# Reading a nanobody interface on Paenibacillus thioredoxin

The nanobody covers a surface of Paenibacillus thioredoxin formed by two helical stretches and a short loop, where nonpolar side chains lie among charged and polar ones. All structures and binding effects described here are computed predictions, and none is a laboratory measurement.

Target sequence: MAIEEQTEREWLAREKAPREAVFFFTPLCGTCKIGLRMLEIAQAAGADVPIAKININYAPELRDAWRIASVPALVLVRDGEPEQAEYAMRSVDTLYRLLQTFSSS

Starting nanobody: QVQLVETGGGLVQPGGSLRLSCTASGFTFSDYIMRWVRQAPGKGLEWLSGILPTTGEGHYADSVKGRFTISRDNAKNTLYLQMNSLQPDDTAVYFCAAITVYEDGGIPYLGEEEYWGQGTQVTVSS

The two are predicted to dock like this:
Amino acid sequence: MAIEEQTEREWLAREKAPREAVFFFTPLCGTCKIGLRMLEIAQAAGADVPIAKININYAPELRDAWRIASVPALVLVRDGEPEQAEYAMRSVDTLYRLLQTFSSS
Amino acid sequence: QVQLVETGGGLVQPGGSLRLSCTASGFTFSDYIMRWVRQAPGKGLEWLSGILPTTGEGHYADSVKGRFTISRDNAKNTLYLQMNSLQPDDTAVYFCAAITVYEDGGIPYLGEEEYWGQGTQVTVSS
Repeated sequence: MAIEEQTEREWLAREKAPREAVFFFTPLCGTCKIGLRMLEIAQAAGADVPIAKININYAPELRDAWRIASVPALVLVRDGEPEQAEYAMRSVDTLYRLLQTFSSS
Repeated sequence: QVQLVETGGGLVQPGGSLRLSCTASGFTFSDYIMRWVRQAPGKGLEWLSGILPTTGEGHYADSVKGRFTISRDNAKNTLYLQMNSLQPDDTAVYFCAAITVYEDGGIPYLGEEEYWGQGTQVTVSS
């Protein structure tokens, strides 16, 4: 499962899954690249929450509506509404468990 | 040489249970993501469950959630799948698979090679 980049417009227009996530980034953010690597590894180990990535520089409506404070940010979305924003890309283990808990709730 | 060997398959009645094992050799088991995948007769591969090298809990496909439990014992180089409440639709060849996670400059990466076992047959029939 790939983490595909979507524009804000594409994401807003798309039919929402019951549980999904959005990863906000900027192109020159080194910690964003590390976070994406960690999420890819979590997916390889079975984290099956769909994840899209969105360049926050071109996502002013989501940034403001969801009050995104910084990048990287992993936002857990239930039925199209943000439930939790995680800014700390601590480890593959912590992200894997975050996604597992969200997938099961 | 890398080897994965599945055991524990067999014939079981609906509602029954089986425990599959996957014994690994030829690599550092504790560095690998492990997965269970199955292939039903005439169908493609279906991912079932996966587990990180360092965590004791796994993720599950919706089709097996609540019925199957993945676990690993790194000291024995063995991956397990406890299968409960088996149904005829669970009839398949079950494979374990492994992919390494490595670090480069403190950053984790997936390895390029995925290793597979030969599979073990599970048949659920009355």

Residues are numbered sequentially along each chain, not by an antibody scheme. Each round makes one replacement in the nanobody and compares the result with the parent, the best design so far.

## Round 1: Pro108Trp

Q: What happens when Pro108 in CDR3 becomes tryptophan?

A: Pro108Trp is strongly disfavored by the calculation. The proline rests against target Ile41, whereas the variant has no reliably predicted placement. The bulky indole may not fit, or the loop may need proline's rigid backbone.

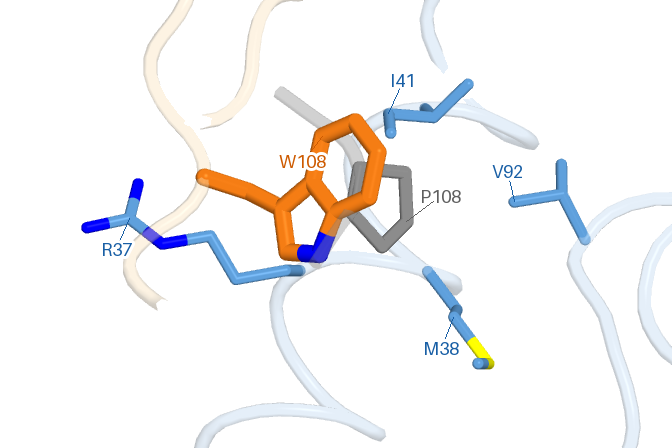
Pro108Trp overlaid on the parent's pose, with the old side chain gray, the new one orange, and target Arg37, Met38, Ile41 and Val92 blue. Dashes in these pictures mark polar contacts in a single prediction; the text follows the consensus of the predictions, so the two can differ.

## Round 2: Gly58Lys

Q: How does lysine fare in place of Gly58 in CDR2?

A: The calculation heavily disfavors Gly58Lys. The glycine backbone hydrogen-bonds to target Gln100, but with lysine the modelled complex becomes uncertain. Glycine fits tight spaces and adopts backbone angles that are difficult for other residues, and either property could matter here.

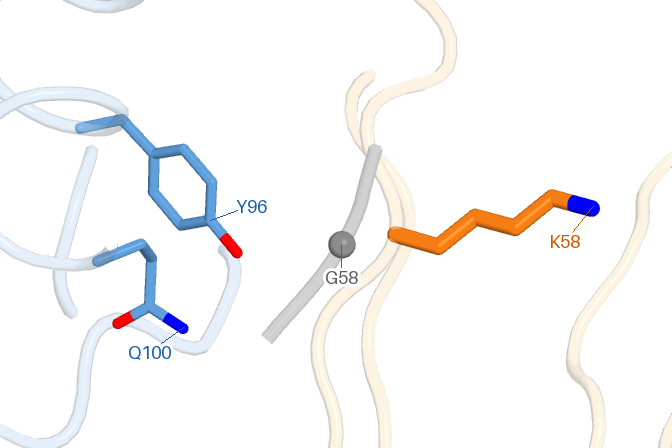
Gly58Lys with target Tyr96 and Gln100.

## Round 3: Leu52Ile

Q: What follows from exchanging Leu52 in CDR2 for its isomer, isoleucine?

A: Leu52Ile is disfavored by a wide margin. Leucine nestles among target Ala45, Val92, Asp93 and Tyr96, and the variant finds no convincing position. Isoleucine is similarly hydrophobic but branches nearer the backbone, which suggests that this spot selects for shape.

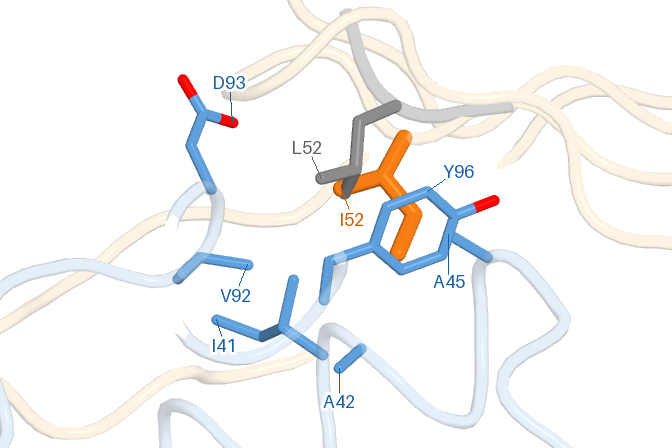
Leu52Ile overlaid on the parent's pose, with target Ile41, Ala42, Ala45, Val92, Asp93 and Tyr96.

## Round 4: Glu57Phe

Q: How does phenylalanine compare with Glu57 in CDR2?

A: Glu57Phe is favored by the calculation, and this variant becomes the parent. Glutamate only grazes target Tyr96, Arg97 and Gln100, while phenylalanine packs against them. Its flat ring probably covers the tyrosine and the nonpolar stems of the other side chains better than a carboxylate does.

Nearby, binder Thr55 shifts from target Tyr96 to Asp93, and binder Gly58 loses its backbone hydrogen bond to target Gln100.

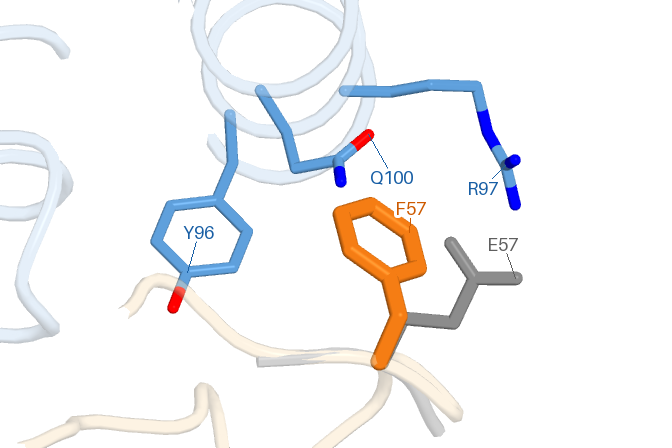
Glu57Phe with target Tyr96, Arg97 and Gln100.

## Round 5: Leu52Ile

Q: With Phe57 in the binder, what does isoleucine do at position 52?

A: Leu52Ile is again strongly disfavored. Leucine still contacts target Ala45, Val92, Asp93 and Tyr96 in the parent, and the variant again cannot be placed reliably. The added ring does not appear to relax the requirement at this position.

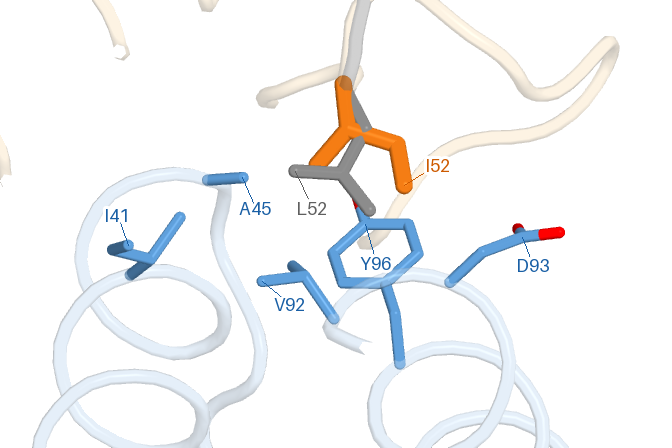
Leu52Ile with target Ile41, Ala45, Val92, Asp93 and Tyr96.

## Round 6: Ile33Trp

Q: What is the effect of tryptophan in place of Ile33 in CDR1?

A: The calculation sharply disfavors Ile33Trp. Isoleucine lies against target Ala44 and Ala45, while tryptophan yields no trustworthy arrangement of the complex. Alanines let a partner come close to the helix backbone, so there may be too little room for an indole.

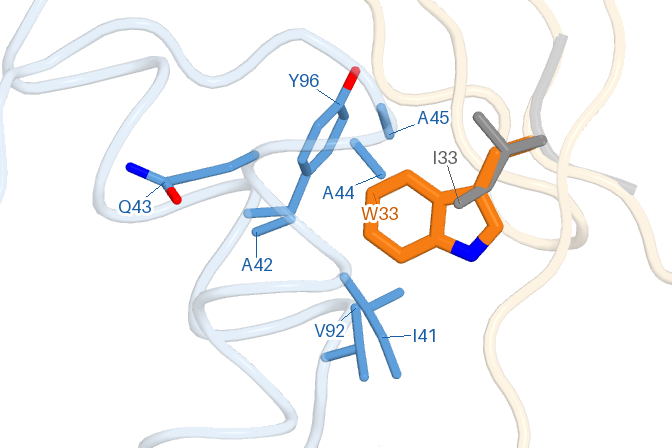
Ile33Trp overlaid on the parent's pose, with target residues including Ile41, Ala44, Ala45 and Tyr96.

## Round 7: Gly58Ala

Q: How does the design respond when Gly58 becomes alanine?

A: Gly58Ala is heavily disfavored. In this parent, glycine only brushes target Tyr96 and Gln100, yet adding a methyl group leaves the predicted placement uncertain. Glycine's value therefore seems to lie in loop geometry or clearance more than in direct contact.

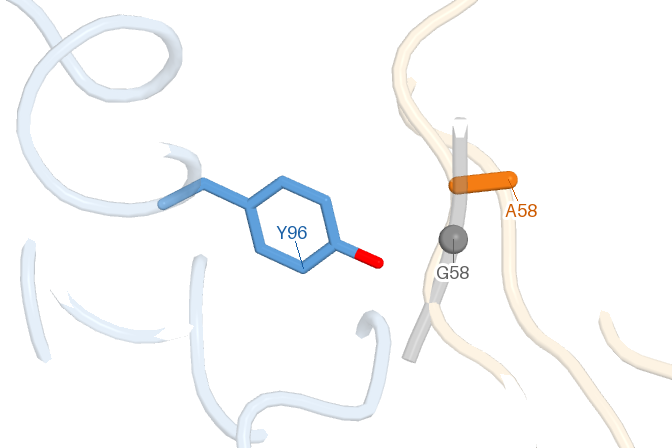
Gly58Ala with target Tyr96.

## Round 8: Glu103Tyr

Q: What comes of replacing Glu103 in CDR3 with tyrosine?

A: The calculation favors Glu103Tyr, which is carried forward alongside Phe57. Neither residue keeps a consistent contact with the target, so the contacts do not explain the gain. An indirect effect through loop conformation or overall charge is possible.

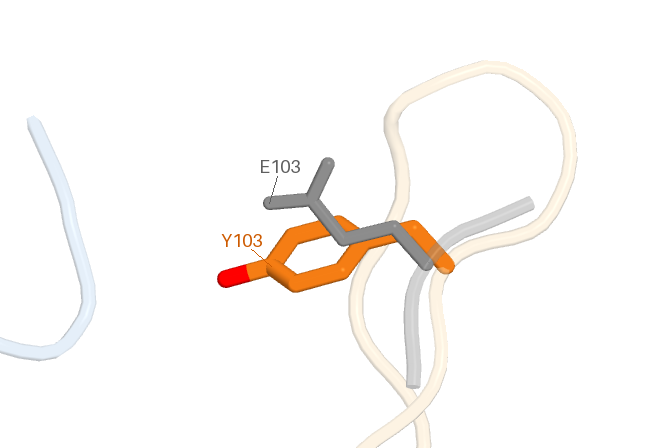
Glu103Tyr, with no target residue close enough to be drawn.

## Round 9: Gly58Ala

Q: How does alanine at position 58 fare in the parent carrying Tyr103?

A: Once more, Gly58Ala is strongly disfavored. This time the complex can be modelled: alanine skims target Tyr96 and Gln100 as glycine does, but binder Thr55 no longer rests on target Asp93. That loss hints that a side chain here disturbs the surrounding CDR2 loop.

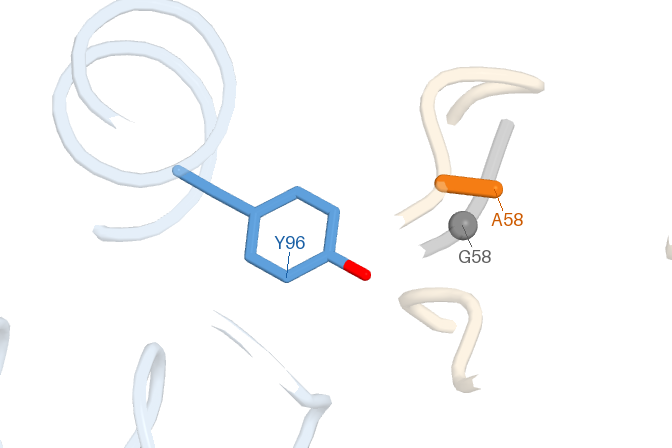
Gly58Ala beside target Tyr96.

## Round 10: His59Val

Q: What happens when valine takes the place of His59 in CDR2?

A: His59Val is disfavored by a large margin. Histidine reaches across target Gly46, Ala47, Tyr96, Leu99 and Gln100, and hydrogen-bonds to the Tyr96 backbone. Valine keeps the separate bond from its own backbone to target Tyr96, but loses the bond to the target's backbone and the packing against Ala47 and Leu99. It is probably too short to span the site as fully, and its side chain cannot hydrogen-bond.

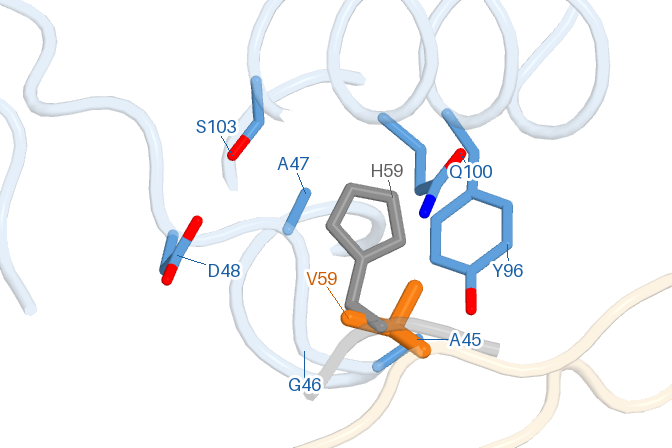
His59Val with target residues including Gly46, Ala47, Tyr96 and Gln100.

## Round 11: Gly56Asp

Q: What does aspartate do in place of Gly56 in CDR2?

A: Gly56Asp is favored by the calculation and joins Phe57 and Tyr103 in the parent. Glycine has no lasting target contact, whereas aspartate just reaches target Arg97. Attraction between opposite charges is a plausible reason, although so light a contact does not establish a salt bridge.

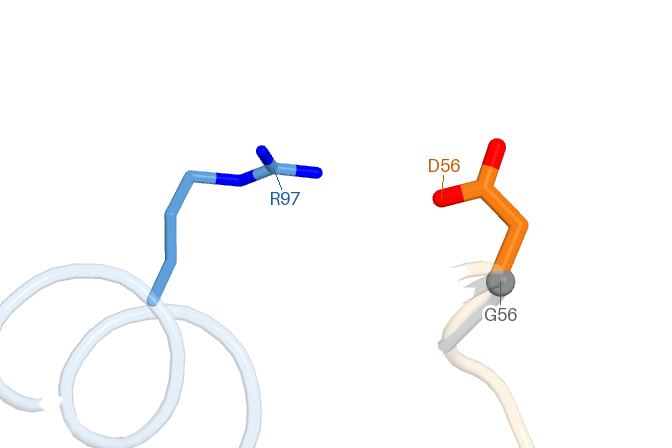
Gly56Asp with target Arg97.

## Round 12: Thr54Ile

Q: How does isoleucine compare with Thr54 in CDR2?

A: The calculation disfavors Thr54Ile. Threonine hydrogen-bonds to target Asp93, which isoleucine hardly contacts. Both side chains branch near the backbone, so the likely cost is trading a hydroxyl for a nonpolar group beside a carboxylate.

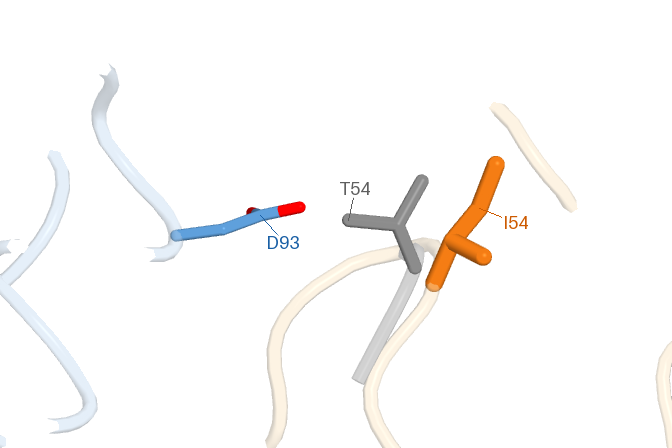
Thr54Ile with target Asp93.

## Round 13: Val101Leu

Q: What results from lengthening Val101 in CDR3 to leucine?

A: Val101Leu comes out about level with the parent, and valine stays. Either residue sits against target Ile41, suggesting some freedom in aliphatic size. Binder Ile33 loses its contact with target Ala44, and binder His59 its backbone hydrogen bond to target Tyr96, without a clear net cost.

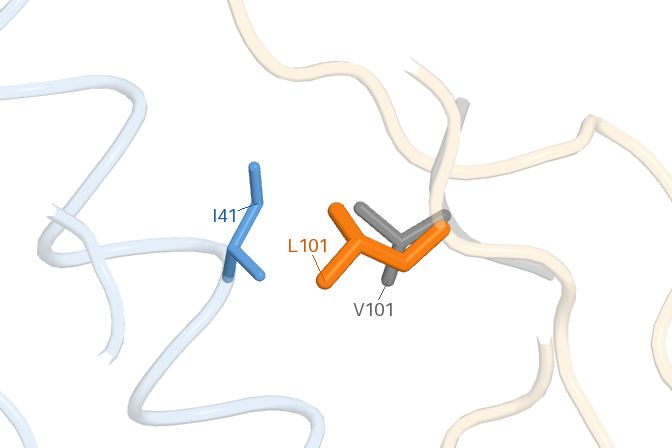
Val101Leu with target Ile41.

## Round 14: Ile107Asn

Q: What is the effect of polar asparagine in place of Ile107 in CDR3?

A: The calculation is essentially indifferent to Ile107Asn, so the parent is kept. Isoleucine leans on target Ile34 and Arg37, and asparagine retains only the Ile34 contact. A hydrophobic side chain seems to add little at this position.

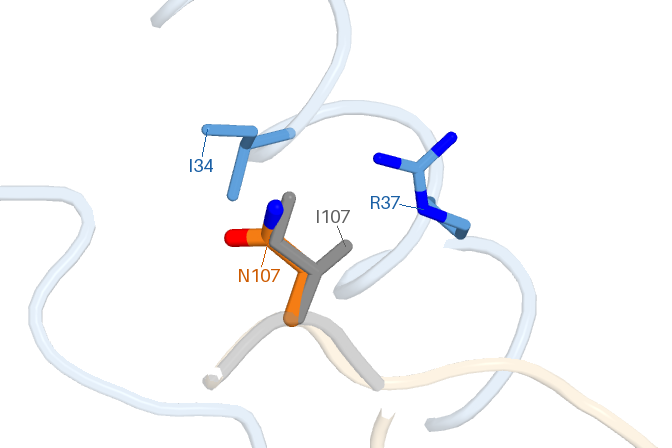
Ile107Asn with target Ile34 and Arg37.

## Round 15: Arg35Ile

Q: How does the design fare when Arg35 in CDR1 becomes isoleucine?

A: Arg35Ile is disfavored by the calculation. Both residues make only glancing contact with target Ala44, and binder His59 even gains a hydrogen bond to the backbone of target Gly46, so these contacts leave the result unexplained. Arginine does bond to the target's Ala44 backbone in the starting design, so its reach or polarity may still matter.

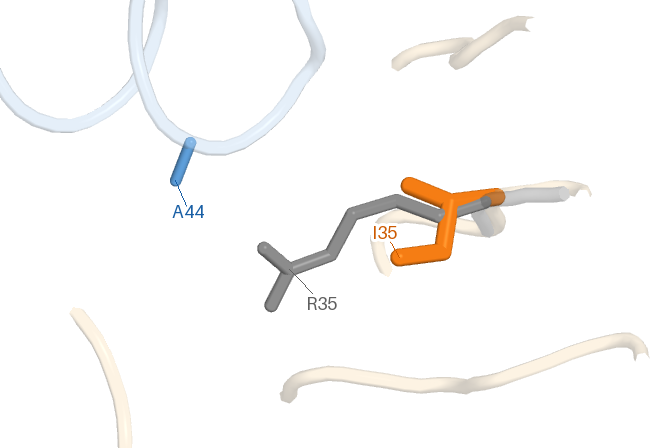
Arg35Ile with target Ala44.

## Round 16: Gly58Asp

Q: What happens with aspartate in place of Gly58?

A: The calculation strongly disfavors Gly58Asp. Glycine lightly touches target Tyr96 and Gln100, and the variant has no dependable placement. Since positive, negative and small neutral side chains all fare badly here, space or backbone conformation is a likelier constraint than charge.

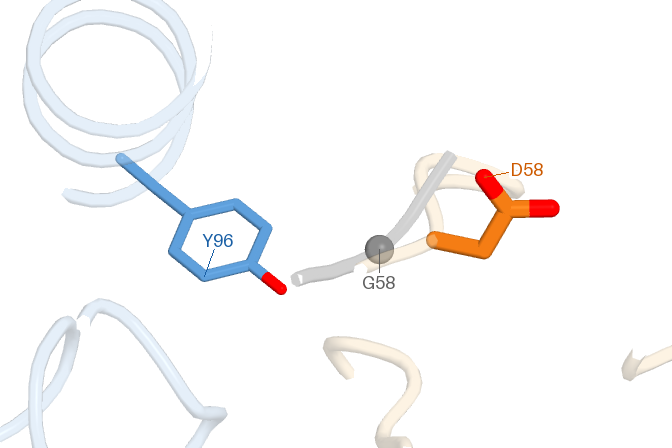
Gly58Asp with target Tyr96.

## The resulting design

The best design of the series carries Gly56Asp, Glu57Phe and Glu103Tyr. The calculation strongly favors it over the start, and its interface is predicted with confidence.

Final nanobody: QVQLVETGGGLVQPGGSLRLSCTASGFTFSDYIMRWVRQAPGKGLEWLSGILPTTDFGHYADSVKGRFTISRDNAKNTLYLQMNSLQPDDTAVYFCAAITVYYDGGIPYLGEEEYWGQGTQVTVSS

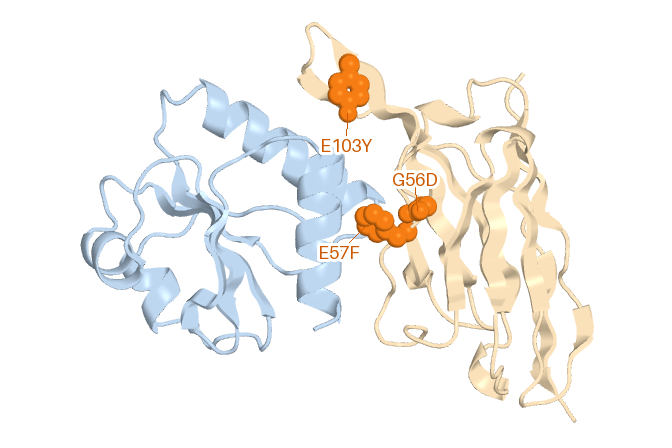
The final complex, with the target pale blue, the binder pale orange and the side chains that differ from the start as orange spheres.

## What this target wants from a binder

The predictions favor a closely fitted CDR2 against the target helix bearing Asp93, Tyr96, Arg97 and Gln100. On the binder, that means leucine at 52 for shape, a hydrogen-bonding threonine at 54, an aspartate at 56 near target Arg97, an aromatic ring at 57, glycine at 58, and histidine at 59 to combine packing with hydrogen bonds.

Around target Ile41, Ala44 and Ala45, the modelled interface uses modestly sized nonpolar residues: binder Ile33, Val101, Pro108 and Leu110. Binder Tyr109 covers target Arg37, though it and Leu110 go untested. The binder tolerates leucine at 101 and asparagine at 107, while arginine at 35 and tyrosine at 103 are preferred for unclear reasons.

The predictions weigh most heavily against giving the binder tryptophan at 33 or 108, isoleucine at 52, valine at 59, or any of the side chains tried at 58, and less heavily against isoleucine at 35 or 54.